# Designing an antibody Fv against a TF-B3 domain-containing protein

The target is a TF-B3 domain-containing protein from Nyssa sinensis.

Target sequence: MNGRELSFKKKLSSTDVNRNLEIPRSRARHLPAGNQTMRVLEQNGRPWLLKCSRRRGGRRYLTDQWRDFVRTVTPRKGDILRFYYSAADVFRLDPLAL

Starting heavy and light chains, each numbered sequentially: VH: EVQLQESGPSLVKPSQTLSLTCSVTGDVPDYEAWSWIRKFPGNKLEYMGYIESSGSAYYHPSLKSRISITRDTSKNQHYLQLSSVTTEDTATYYCANSSLDYWGEGTLVTVSA VL: DIVLTQSPATLSVTPGDSVSLSCRASQSVHRYLHWYQQKSHESPRLLIKYVNKSVSGIPSRFSGSGSGTDFTLSINSVETEDFGMYFCQQSYSSPSTFGGGTKLEIK

Co-folded model of the target and the binder:
């Protein structure tokens, strides 16, 4: 990655692919406060608006355009997504080996 | 409906700076990122770079020393500057969104003495 | 830079023929491969994104396939409006790059 700080990585589960992306309980850096939107950029600058939603038990999920991302990019269970912090509410997504 | 239109001079002399404006109309999300692409004689396309909503710009490495992409969100415009041009910079210049599903009409810029 | 090699350079066909256009990448671009059409005096038009994903307003006779390094754009029953240039583009690695194009022309 372009030397930016890794916020978190996620090895996709079946639930992530079929529902919403659950953010790992491991230390994730720079996540916005609950219910705020992350602007997640692909390498060519295409933005995805992924809301960082808090659910019962304090778990956090990426929602909103996550389903559109899955339909478009077709990631599979076991693929690894890496999210890098860029600026307030802006993250970059490594073009993953899908 | 989103529309993009390039504007600027069609003739630039060698060693000068090429400056183009992309004007965007229509209902466009504030998080959108904007790209510049050029098409050389002979149908070669080159992705020059883009500017994201935060104002950060990203450039083709071969152009990095001479290119600047900036934006004015209040005017829904973004700008390309390419310094120290040569005849090899003669091309049709397009602006587009980052997903390349909206393109401007393109503007031919000729670099000639 | 990732090089995209398109073949053939020119493809001459009669309306009604079905054709396949090839794009080969110098290294894997996974599924970050897109196809564009450009007719004379027009801007490029996105046809297919992420290998095989449909784009609103594009006729269903256009389809894509492939993965990794080898990709194909298929046009089922070419129509007269389809003649023009076709480009592939990768968005996997910076800088994003385009193929050299395939010209689809009337036989």
């Amino acid at each position: 990655m372009n030397g930016r700080e890794l916020s978190f990585k996620k090895k996709l589960s079946s639930t992530d692919v079929n529902r919403n992306l659950e953010i790992p309980r491991s230390r994730a850096r720079h996540l916005p406060a609950g219910n705020q939107t992350m602007r997640v950029l692909e390498q060519n600058g295409r933005p995805w608006l992924l809301k960082c939603s808090r659910r019962r038990g304090g778990r956090r999920y990426l929602t909103d355009q996550w389903r559109d991302f899955v339909r478009t990019v077709t990631p599979r269970k076991g693929d690894i997504l890496r999210f890098y912090y860029s600026a307030a509410d802006v993250f970059r997504l490594d073009p993953l080996a899908l | 409906e989103v529309q993009l239109q390039e504007s600027g001079p069609s003739l630039v002399k060698p060693s000068q700076t090429l400056s183009l404006t992309c004007s965007v109309t229509g209902d466009v999300p504030d998080y959108e990122a904007w790209s510049w692409i050029r098409k050389f004689p002979g149908n070669k396309l080159e992705y020059m770079g883009y500017i994201e909503s935060s104002g950060s710009a990203y450039y083709h490495p071969s152009l990095k020393s001479r290119i600047s992409i900036t934006r004015d969100t209040s005017k829904n415009q973004h700008y390309l500057q390419l310094s120290s041009v040569t005849t090899e910079d003669t091309a049709t210049y397009y602006c587009a969104n980052s997903s390349l599903d909206y393109w401007g009409e393109g503007t031919l810029v000729t670099v000639s003495a | 830079d990732i090089v995209l090699t398109q073949s053939p350079a020119t493809l001459s066909v009669t309306p009604g023929d079905s054709v396949s256009l090839s794009c080969r990448a110098s290294q894997s671009v996974h599924r970050y491969l897109h196809w564009y059409q450009q007719k004379s005096h027009e801007s490029p038009r996105l046809l297919i994104k992420y290998v095989n994903k449909s784009v609103s307003g594009i006729p269903s006779r256009f389809s894509g396939s492939g993965s990794g390094t080898d990709f194909t754009l298929s046009i089922n029953s070419v129509e007269t409006e389809d003649f023009g240039m076709y480009f592939c583009q990768q968005s996997y690695s910076s800088p994003s790059t385009f193929g050299g194009g395939t010209k689809l022309e009337i036989k």

Every structure and outcome here is computed, not measured.

## Mutant 1

What follows from heavy Tyr31Phe/Asp101Glu with light His30Lys?

Predicted affinity falls. In heavy CDR1, Phe31 keeps the tyrosine's packing on target Arg39 and Pro47 but loses Leu49. Light Lys30 gains packing on target Leu98, and heavy position 101 stays unengaged. Heavy Tyr47 also loses its hydrogen bond to the target's Asn44 backbone. No single replacement can be blamed.

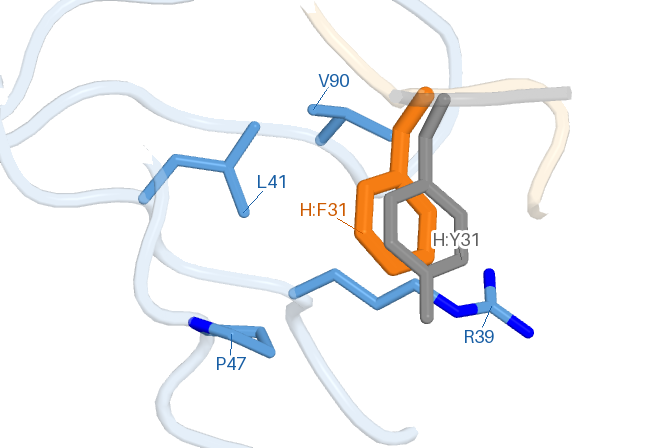
Heavy Tyr31Phe near target Arg39 and Pro47, overlaid on the new pose, with the old side chain gray, the new orange and the target blue. Only one of the repeated predictions is pictured each time, with dashes for its possible hydrogen bonds; only those that persist from model to model count as bonds in the text.

## Mutant 2

How does heavy Tyr31Pro with light Tyr32Phe fare?

Predicted affinity holds about level, and neither replacement is kept. Heavy Pro31 trades the tyrosine's packing for a backbone hydrogen bond to target Arg39. In light CDR1, Phe32 loses target Pro95 but still lies against Glu42 and Val73, suggesting that the ring matters more than the hydroxyl.

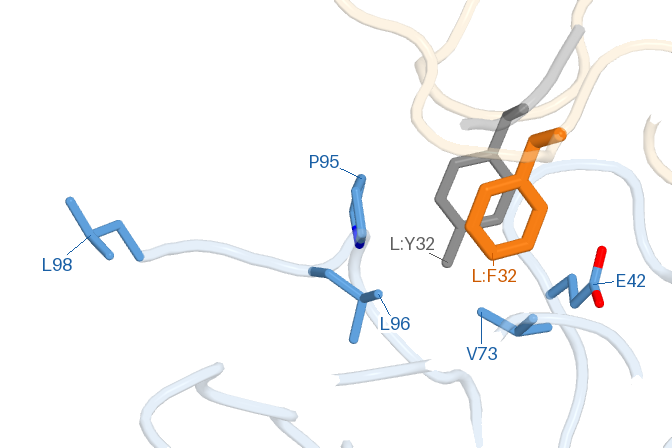
Light Tyr32Phe with target Glu42, Val73 and Pro95.

## Mutant 3

What does light Tyr50Leu/Tyr92Ala do?

It sends predicted affinity sharply down. Light Tyr50, in CDR2, hydrogen-bonds to target Glu42 and packs against Glu42, Arg46, Thr72 and Val73; leucine retains only Thr72. In light CDR3, Ala92 scarcely reaches target Pro95, where the tyrosine rested. Losing both broad rings probably leaves this surface poorly covered.

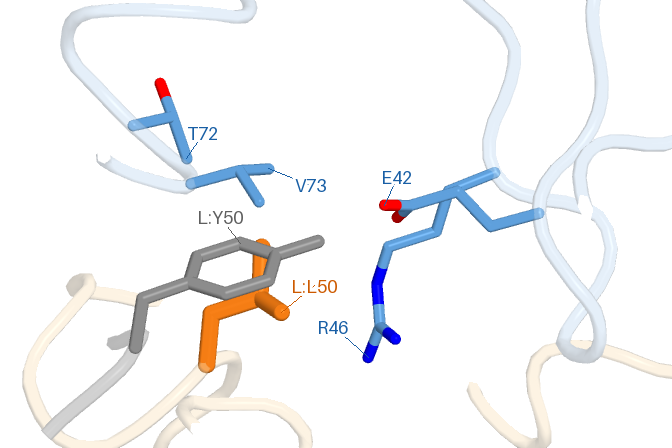
Light Tyr50Leu with target Glu42, Arg46, Thr72 and Val73.

## Mutant 4

Where does heavy Ser53Asp with light Tyr50Phe lead?

Predicted affinity drops. In heavy CDR2, Asp53 forms a salt bridge with target Arg39, which serine only brushed, but heavy Tyr31 stops packing there. Light Phe50 keeps target Thr72 and Val73 while losing Glu42 and Arg46. The missing hydroxyl, which bonded to Glu42, may outweigh the new charge pair.

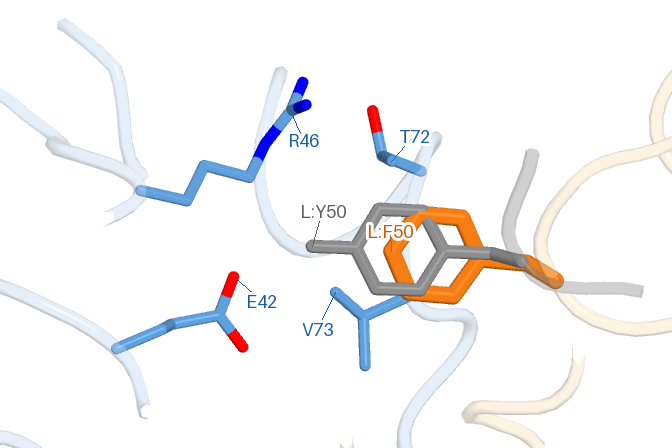
Light Tyr50Phe with target Glu42, Arg46, Thr72 and Val73.

## Mutant 5

What happens with heavy Ala33Arg and light Tyr50Trp/Ser91Ile?

Predicted affinity falls steeply, and no reliable pose emerges. In the parent sequence, little heavy Ala33 and light Ser91 sit against target Gly45 and Asn44, while light Tyr50 bonds to Glu42. All the replacements add bulk, so crowding is plausible but unconfirmed.

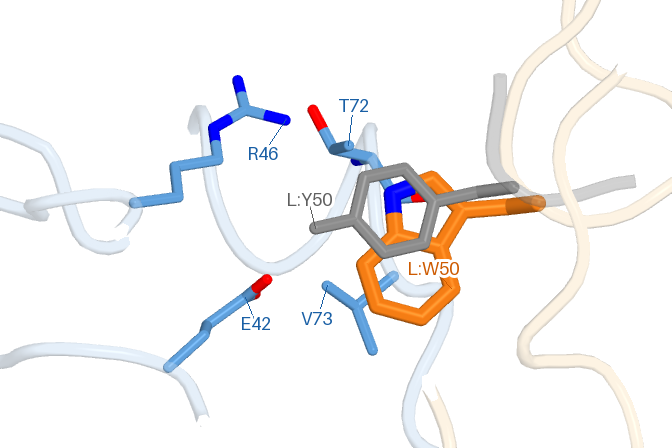
Light Tyr50Trp laid onto the earlier pose, with target Glu42, Arg46, Thr72 and Val73.

## Mutant 6

What is the effect of heavy Ser98His with light Tyr32Val?

The fall in predicted affinity is large, and the complex cannot be modelled with confidence. Ser98, in heavy CDR3, had hydrogen-bonded to the target's Gly45 backbone, where histidine may not fit. Valine is probably too short to replace the light Tyr32 ring against target Glu42 and Val73.

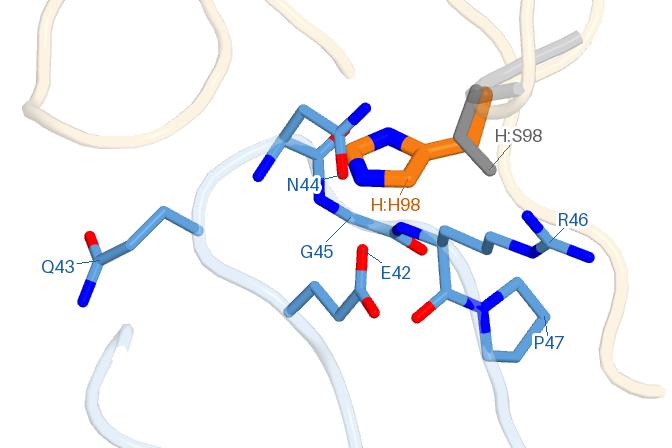
Heavy Ser98His laid onto the earlier pose, with target Asn44, Gly45 and Arg46.

## Mutant 7

How does heavy Leu100Tyr with light His30Arg compare?

Predicted affinity rises, and this becomes the parent sequence. Heavy Tyr100 packs on target Asn44, whereas leucine had no stable partner. Light His30 only grazed the target; arginine reaches a salt bridge with Asp79 and packs on Leu96, despite nearby Arg76. Either gain could offset the hydrogen bonds lost from heavy Tyr50 to target Gln43 and heavy Tyr58 to target Arg4.

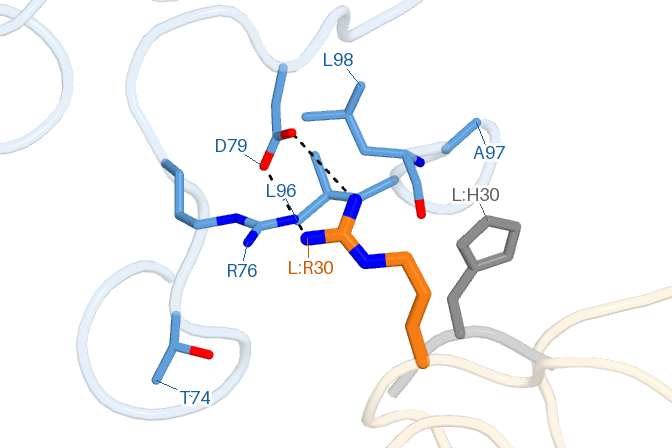
Light His30Arg with target Arg76, Asp79 and Leu96.

## Mutant 8

What comes of heavy Asp30Val with light Tyr32Lys?

Predicted affinity plunges, leaving no trustworthy pose. Valine cannot reproduce the salt bridge from heavy Asp30 to target Arg39. Light Lys32 could in principle pair with target Glu42, but it lacks the flat ring that covered Glu42 and Val73. Either loss could be responsible.

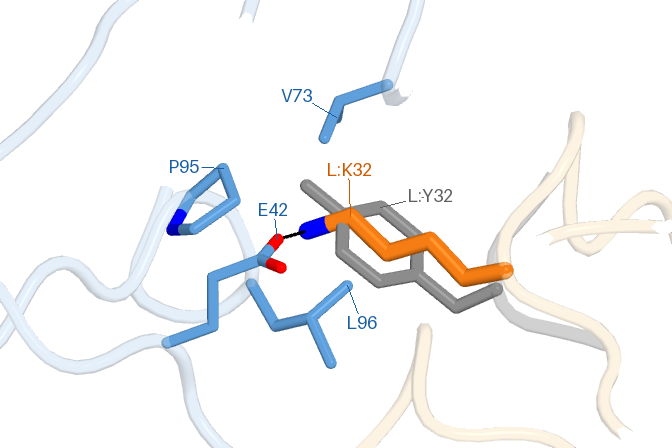
Light Tyr32Lys with target Glu42 and Val73.

## Mutant 9

What results from heavy Tyr50His with light Lys53Ile/Tyr92Leu?

Predicted affinity declines. Heavy His50 keeps target Asn44 but loses the tyrosine's packing on Gly45 and hydrogen bond to Arg92. Light Ile53 rests on target Thr72 as lysine did, while light Leu92 hardly reaches Pro95. New bonds elsewhere, including a salt bridge from heavy Glu52 to target Arg92, apparently do not compensate.

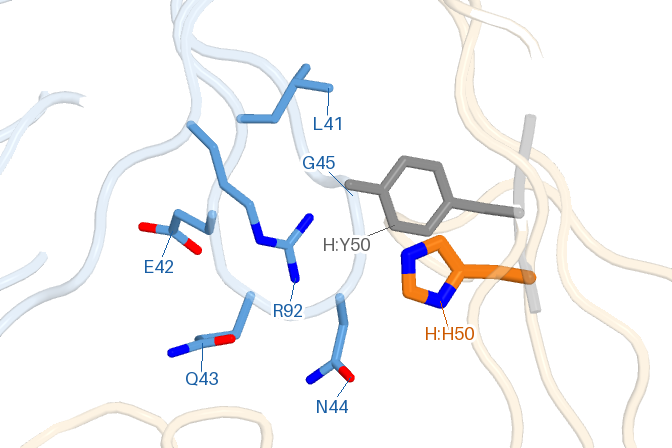
Heavy Tyr50His with target Asn44, Gly45 and Arg92.

## Mutant 10

Which way does heavy Tyr31Leu/Ser54Asp move the prediction?

Predicted affinity goes down. Heavy Leu31 exchanges packing on target Arg39, Pro47 and Leu49 for contact with Val90 and a backbone hydrogen bond to Arg39. Heavy Asp54, replacing a marginally engaged serine, pairs with target Arg4, but heavy Asp30 loses its salt bridge to Arg39. The trade seems unfavorable.

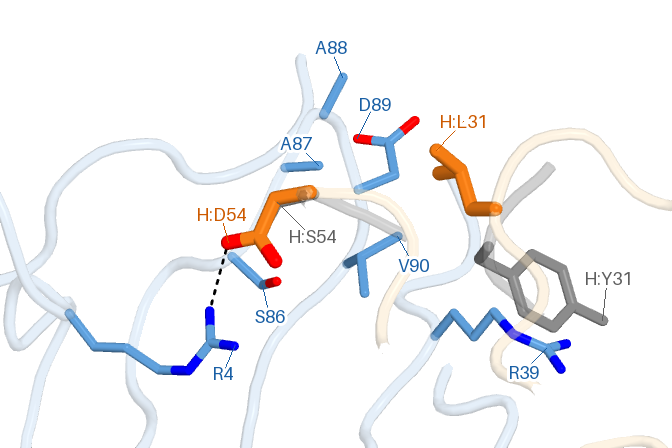
Heavy Tyr31Leu/Ser54Asp overlaid on the new pose, with target Arg4, Arg39 and Val90.

## Mutant 11

And what of heavy Tyr31Phe/Ser54Asp/Ser98Thr?

Predicted affinity falls. Heavy Phe31 retains only target Arg39, Asp54 merely skims target Ser86, and Thr98 shifts its packing from target Gly45 to Asn44. The salt bridge from heavy Asp30 to target Arg39 disappears in both Asp54 mutants, which casts suspicion on that aspartate without isolating it.

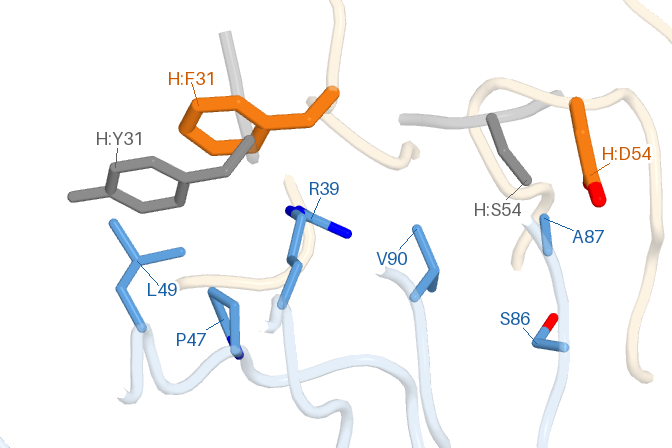
Heavy Tyr31Phe/Ser54Asp with target Arg39, Pro47 and Ser86.

## Mutant 12

How does light Arg30Tyr/Tyr32Arg turn out?

Predicted affinity drops heavily, and the pose becomes uncertain. Light Tyr30 has no charge to pair with target Asp79, and light Arg32 removes the ring from Glu42 and Val73. Valine, lysine and arginine at light 32 all accompany large falls while phenylalanine does not, pointing to an aromatic requirement.

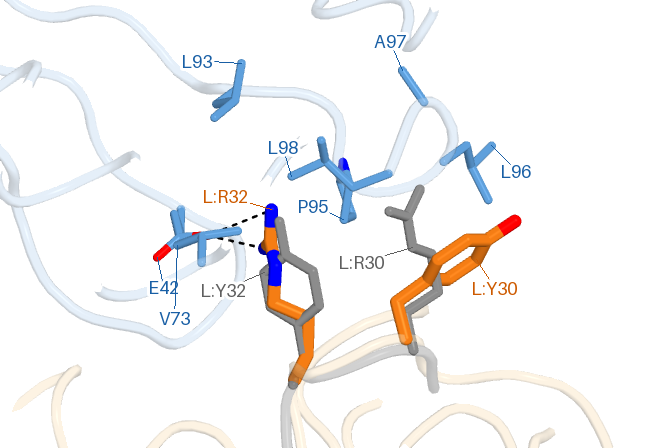
Light Arg30Tyr/Tyr32Arg with target Glu42, Val73 and Leu96.

## Mutant 13

What does light Tyr92Leu/Ser94Arg bring?

The result is lower predicted affinity. Light Leu92 again largely gives up the tyrosine's contact with target Pro95. Light Arg94 hydrogen-bonds to target Gln43, which serine only grazed, but brings positive charge near Arg4. The pose shifts, and heavy Tyr50 leaves target Asn44 and Gly45, which may outweigh the new bond.

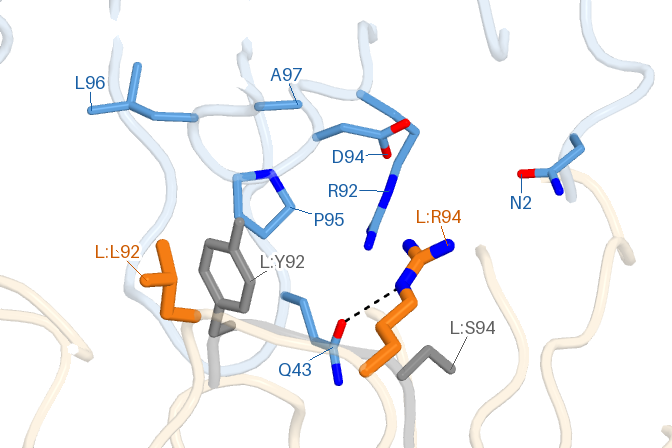
Light Tyr92Leu/Ser94Arg with target Gln43 and Pro95.

## Mutant 14

What is the outcome for heavy Tyr58Thr with light Tyr50Leu?

Predicted affinity falls a long way, with no dependable pose. Heavy Tyr58 had hydrogen-bonded to target Ser86 and packed on Arg92, a span threonine probably cannot cover. Light Leu50 cannot make the tyrosine's bond to target Glu42. Every mutant altering light Tyr50 has fared worse, though always alongside other replacements.

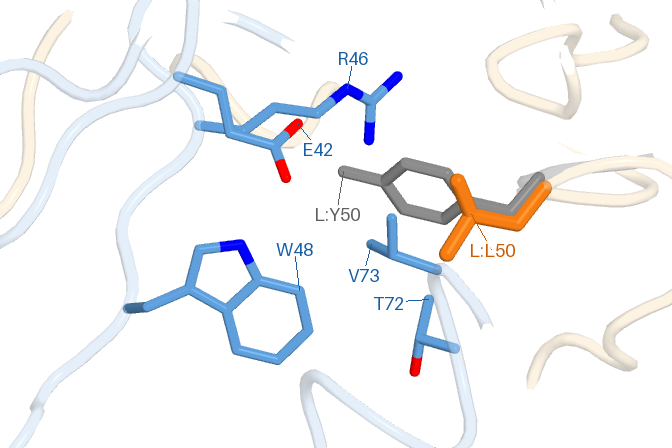
Light Tyr50Leu laid onto the earlier pose, with target Glu42, Thr72 and Val73.

## Mutant 15

Where does heavy Tyr31Phe/Ala33Pro leave the design?

Predicted affinity climbs, and both replacements enter the parent sequence. Heavy Phe31 keeps target Arg39 but loses Pro47 and Leu49. Heavy Ala33 had only brushed target Gly45; proline packs on hydrophobic Leu41 and may stiffen its own loop. Since Phe31 also appeared in weaker mutants, proline is the likelier contributor, though it is never tested alone.

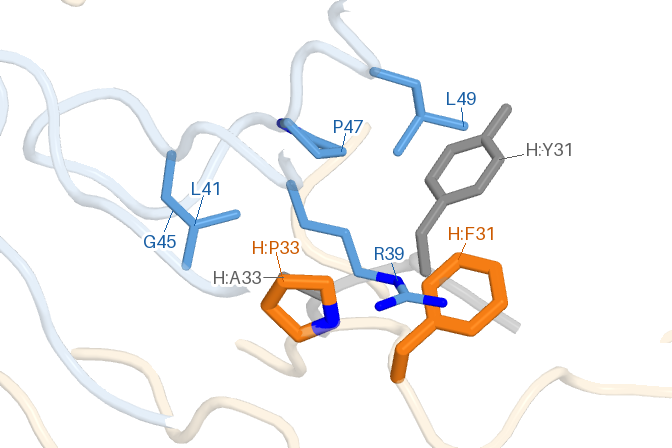
Heavy Tyr31Phe/Ala33Pro with target Arg39, Leu41 and Gly45.

## Mutant 16

How does the design respond to heavy Ser35Gly/Ser53Ala/Ala57Phe?

Predicted affinity decreases. Heavy Gly35 loses a faint contact with target Asn44, and heavy position 53 remains peripheral. Previously unengaged heavy position 57 gains a backbone hydrogen bond to target Arg92, but neighboring heavy Tyr58 loses both Ser86 and Arg92 on the target. That disruption may explain the fall.

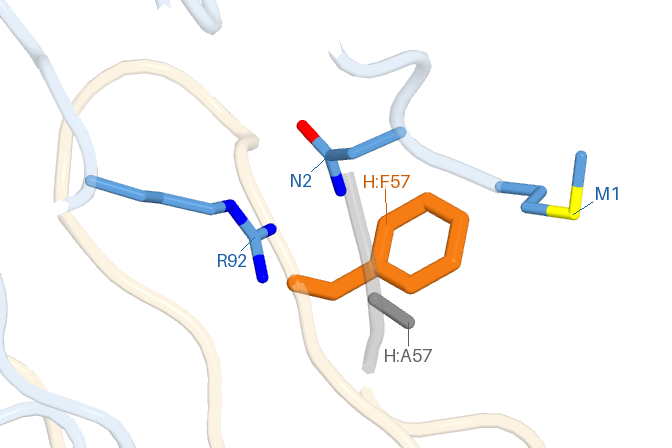
Heavy Ala57Phe with target Met1, Asn2 and Arg92.

## Mutant 17

What happens with heavy Ser53Tyr/Ser54His/Ser99Gln?

Predicted affinity rises, making this the parent sequence. The heavy CDR2 serines scarcely met the target. Now Tyr53 packs on target Arg39 and Val90, while His54 packs on target Ala87 and Ala88 and hydrogen-bonds to Asp89. Heavy Gln99 bonds to target Arg46 through its side chain, where serine used its backbone. The larger residues probably fill unused space, but their separate contributions are unknown.

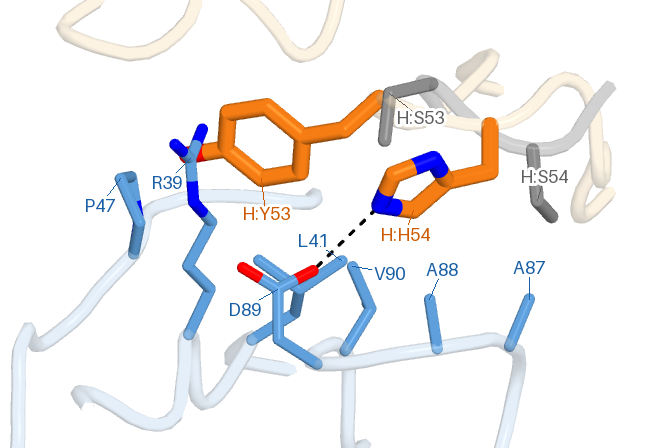
Heavy Ser53Tyr/Ser54His with target Arg39, Ala87, Ala88, Asp89 and Val90.

## Mutant 18

What follows from heavy Ser56Arg with light Arg31Gln?

Predicted affinity is essentially unchanged, so the parent sequence stays. Heavy Arg56 hydrogen-bonds to the backbone of target Ser86, which serine only skimmed. Light Gln31 keeps target Val73 but loses the arginine's packing on Thr74 and bond to the Thr72 backbone. Gain and loss may cancel.

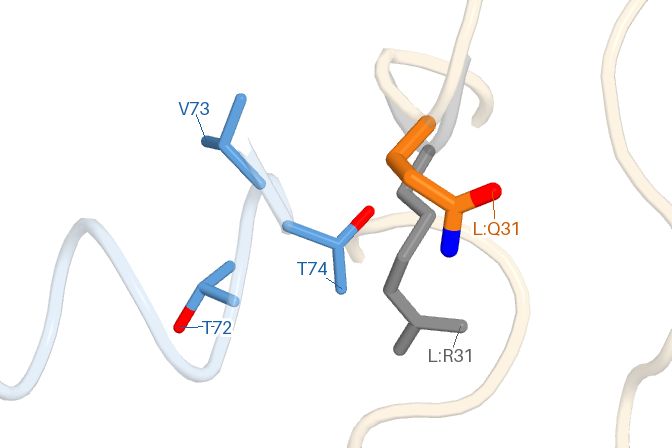
Light Arg31Gln with target Thr72, Val73 and Thr74.

## The final design

Mutant 17 is the best overall, with a confidently modelled interface and predicted affinity far above the start. It carries heavy Tyr31Phe/Ala33Pro/Ser53Tyr/Ser54His/Ser99Gln/Leu100Tyr and light His30Arg.

Final sequences: VH: EVQLQESGPSLVKPSQTLSLTCSVTGDVPDFEPWSWIRKFPGNKLEYMGYIEYHGSAYYHPSLKSRISITRDTSKNQHYLQLSSVTTEDTATYYCANSQYDYWGEGTLVTVSA VL: DIVLTQSPATLSVTPGDSVSLSCRASQSVRRYLHWYQQKSHESPRLLIKYVNKSVSGIPSRFSGSGSGTDFTLSINSVETEDFGMYFCQQSYSSPSTFGGGTKLEIK

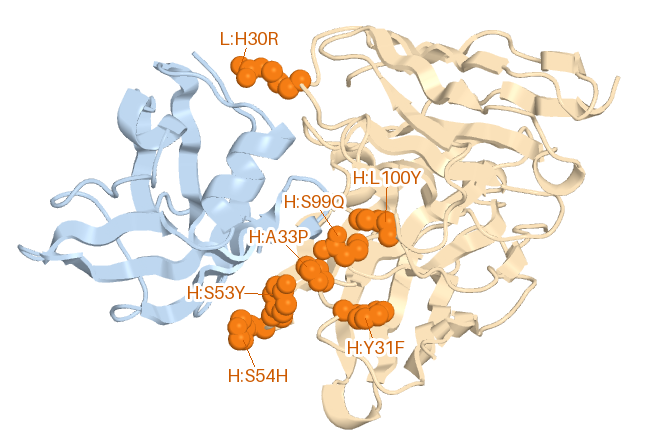
The final complex, target pale blue and binder pale orange, with side chains that differ from the start as orange spheres.

## What this target wants

The predictions favor enclosing the target's Leu41 to Pro47 stretch with rings: tyrosine at heavy 47, 50 and 100 around Asn44, compact proline at heavy 33 against Leu41, and an aromatic at light 32. Light 50 appears to need tyrosine, whose hydroxyl bonds to target Glu42. Serines at heavy 98 and light 91 suit the close approach to this stretch, and heavy Gln99 reaches target Arg46.

Further out, they favor heavy Tyr53 and His54 on target Ala87 to Val90, heavy Tyr58 on target Ser86 and Arg92, light Tyr92 on target Pro95, and light Arg30 opposite target Asp79.

They disfavor removing the rings at light 32, 50 and 92 or heavy 58, placing bulky residues at heavy 33 and 98 or light 91, and adding charge pairs at the expense of existing contacts. Because replacements were always combined, each preference remains an inference.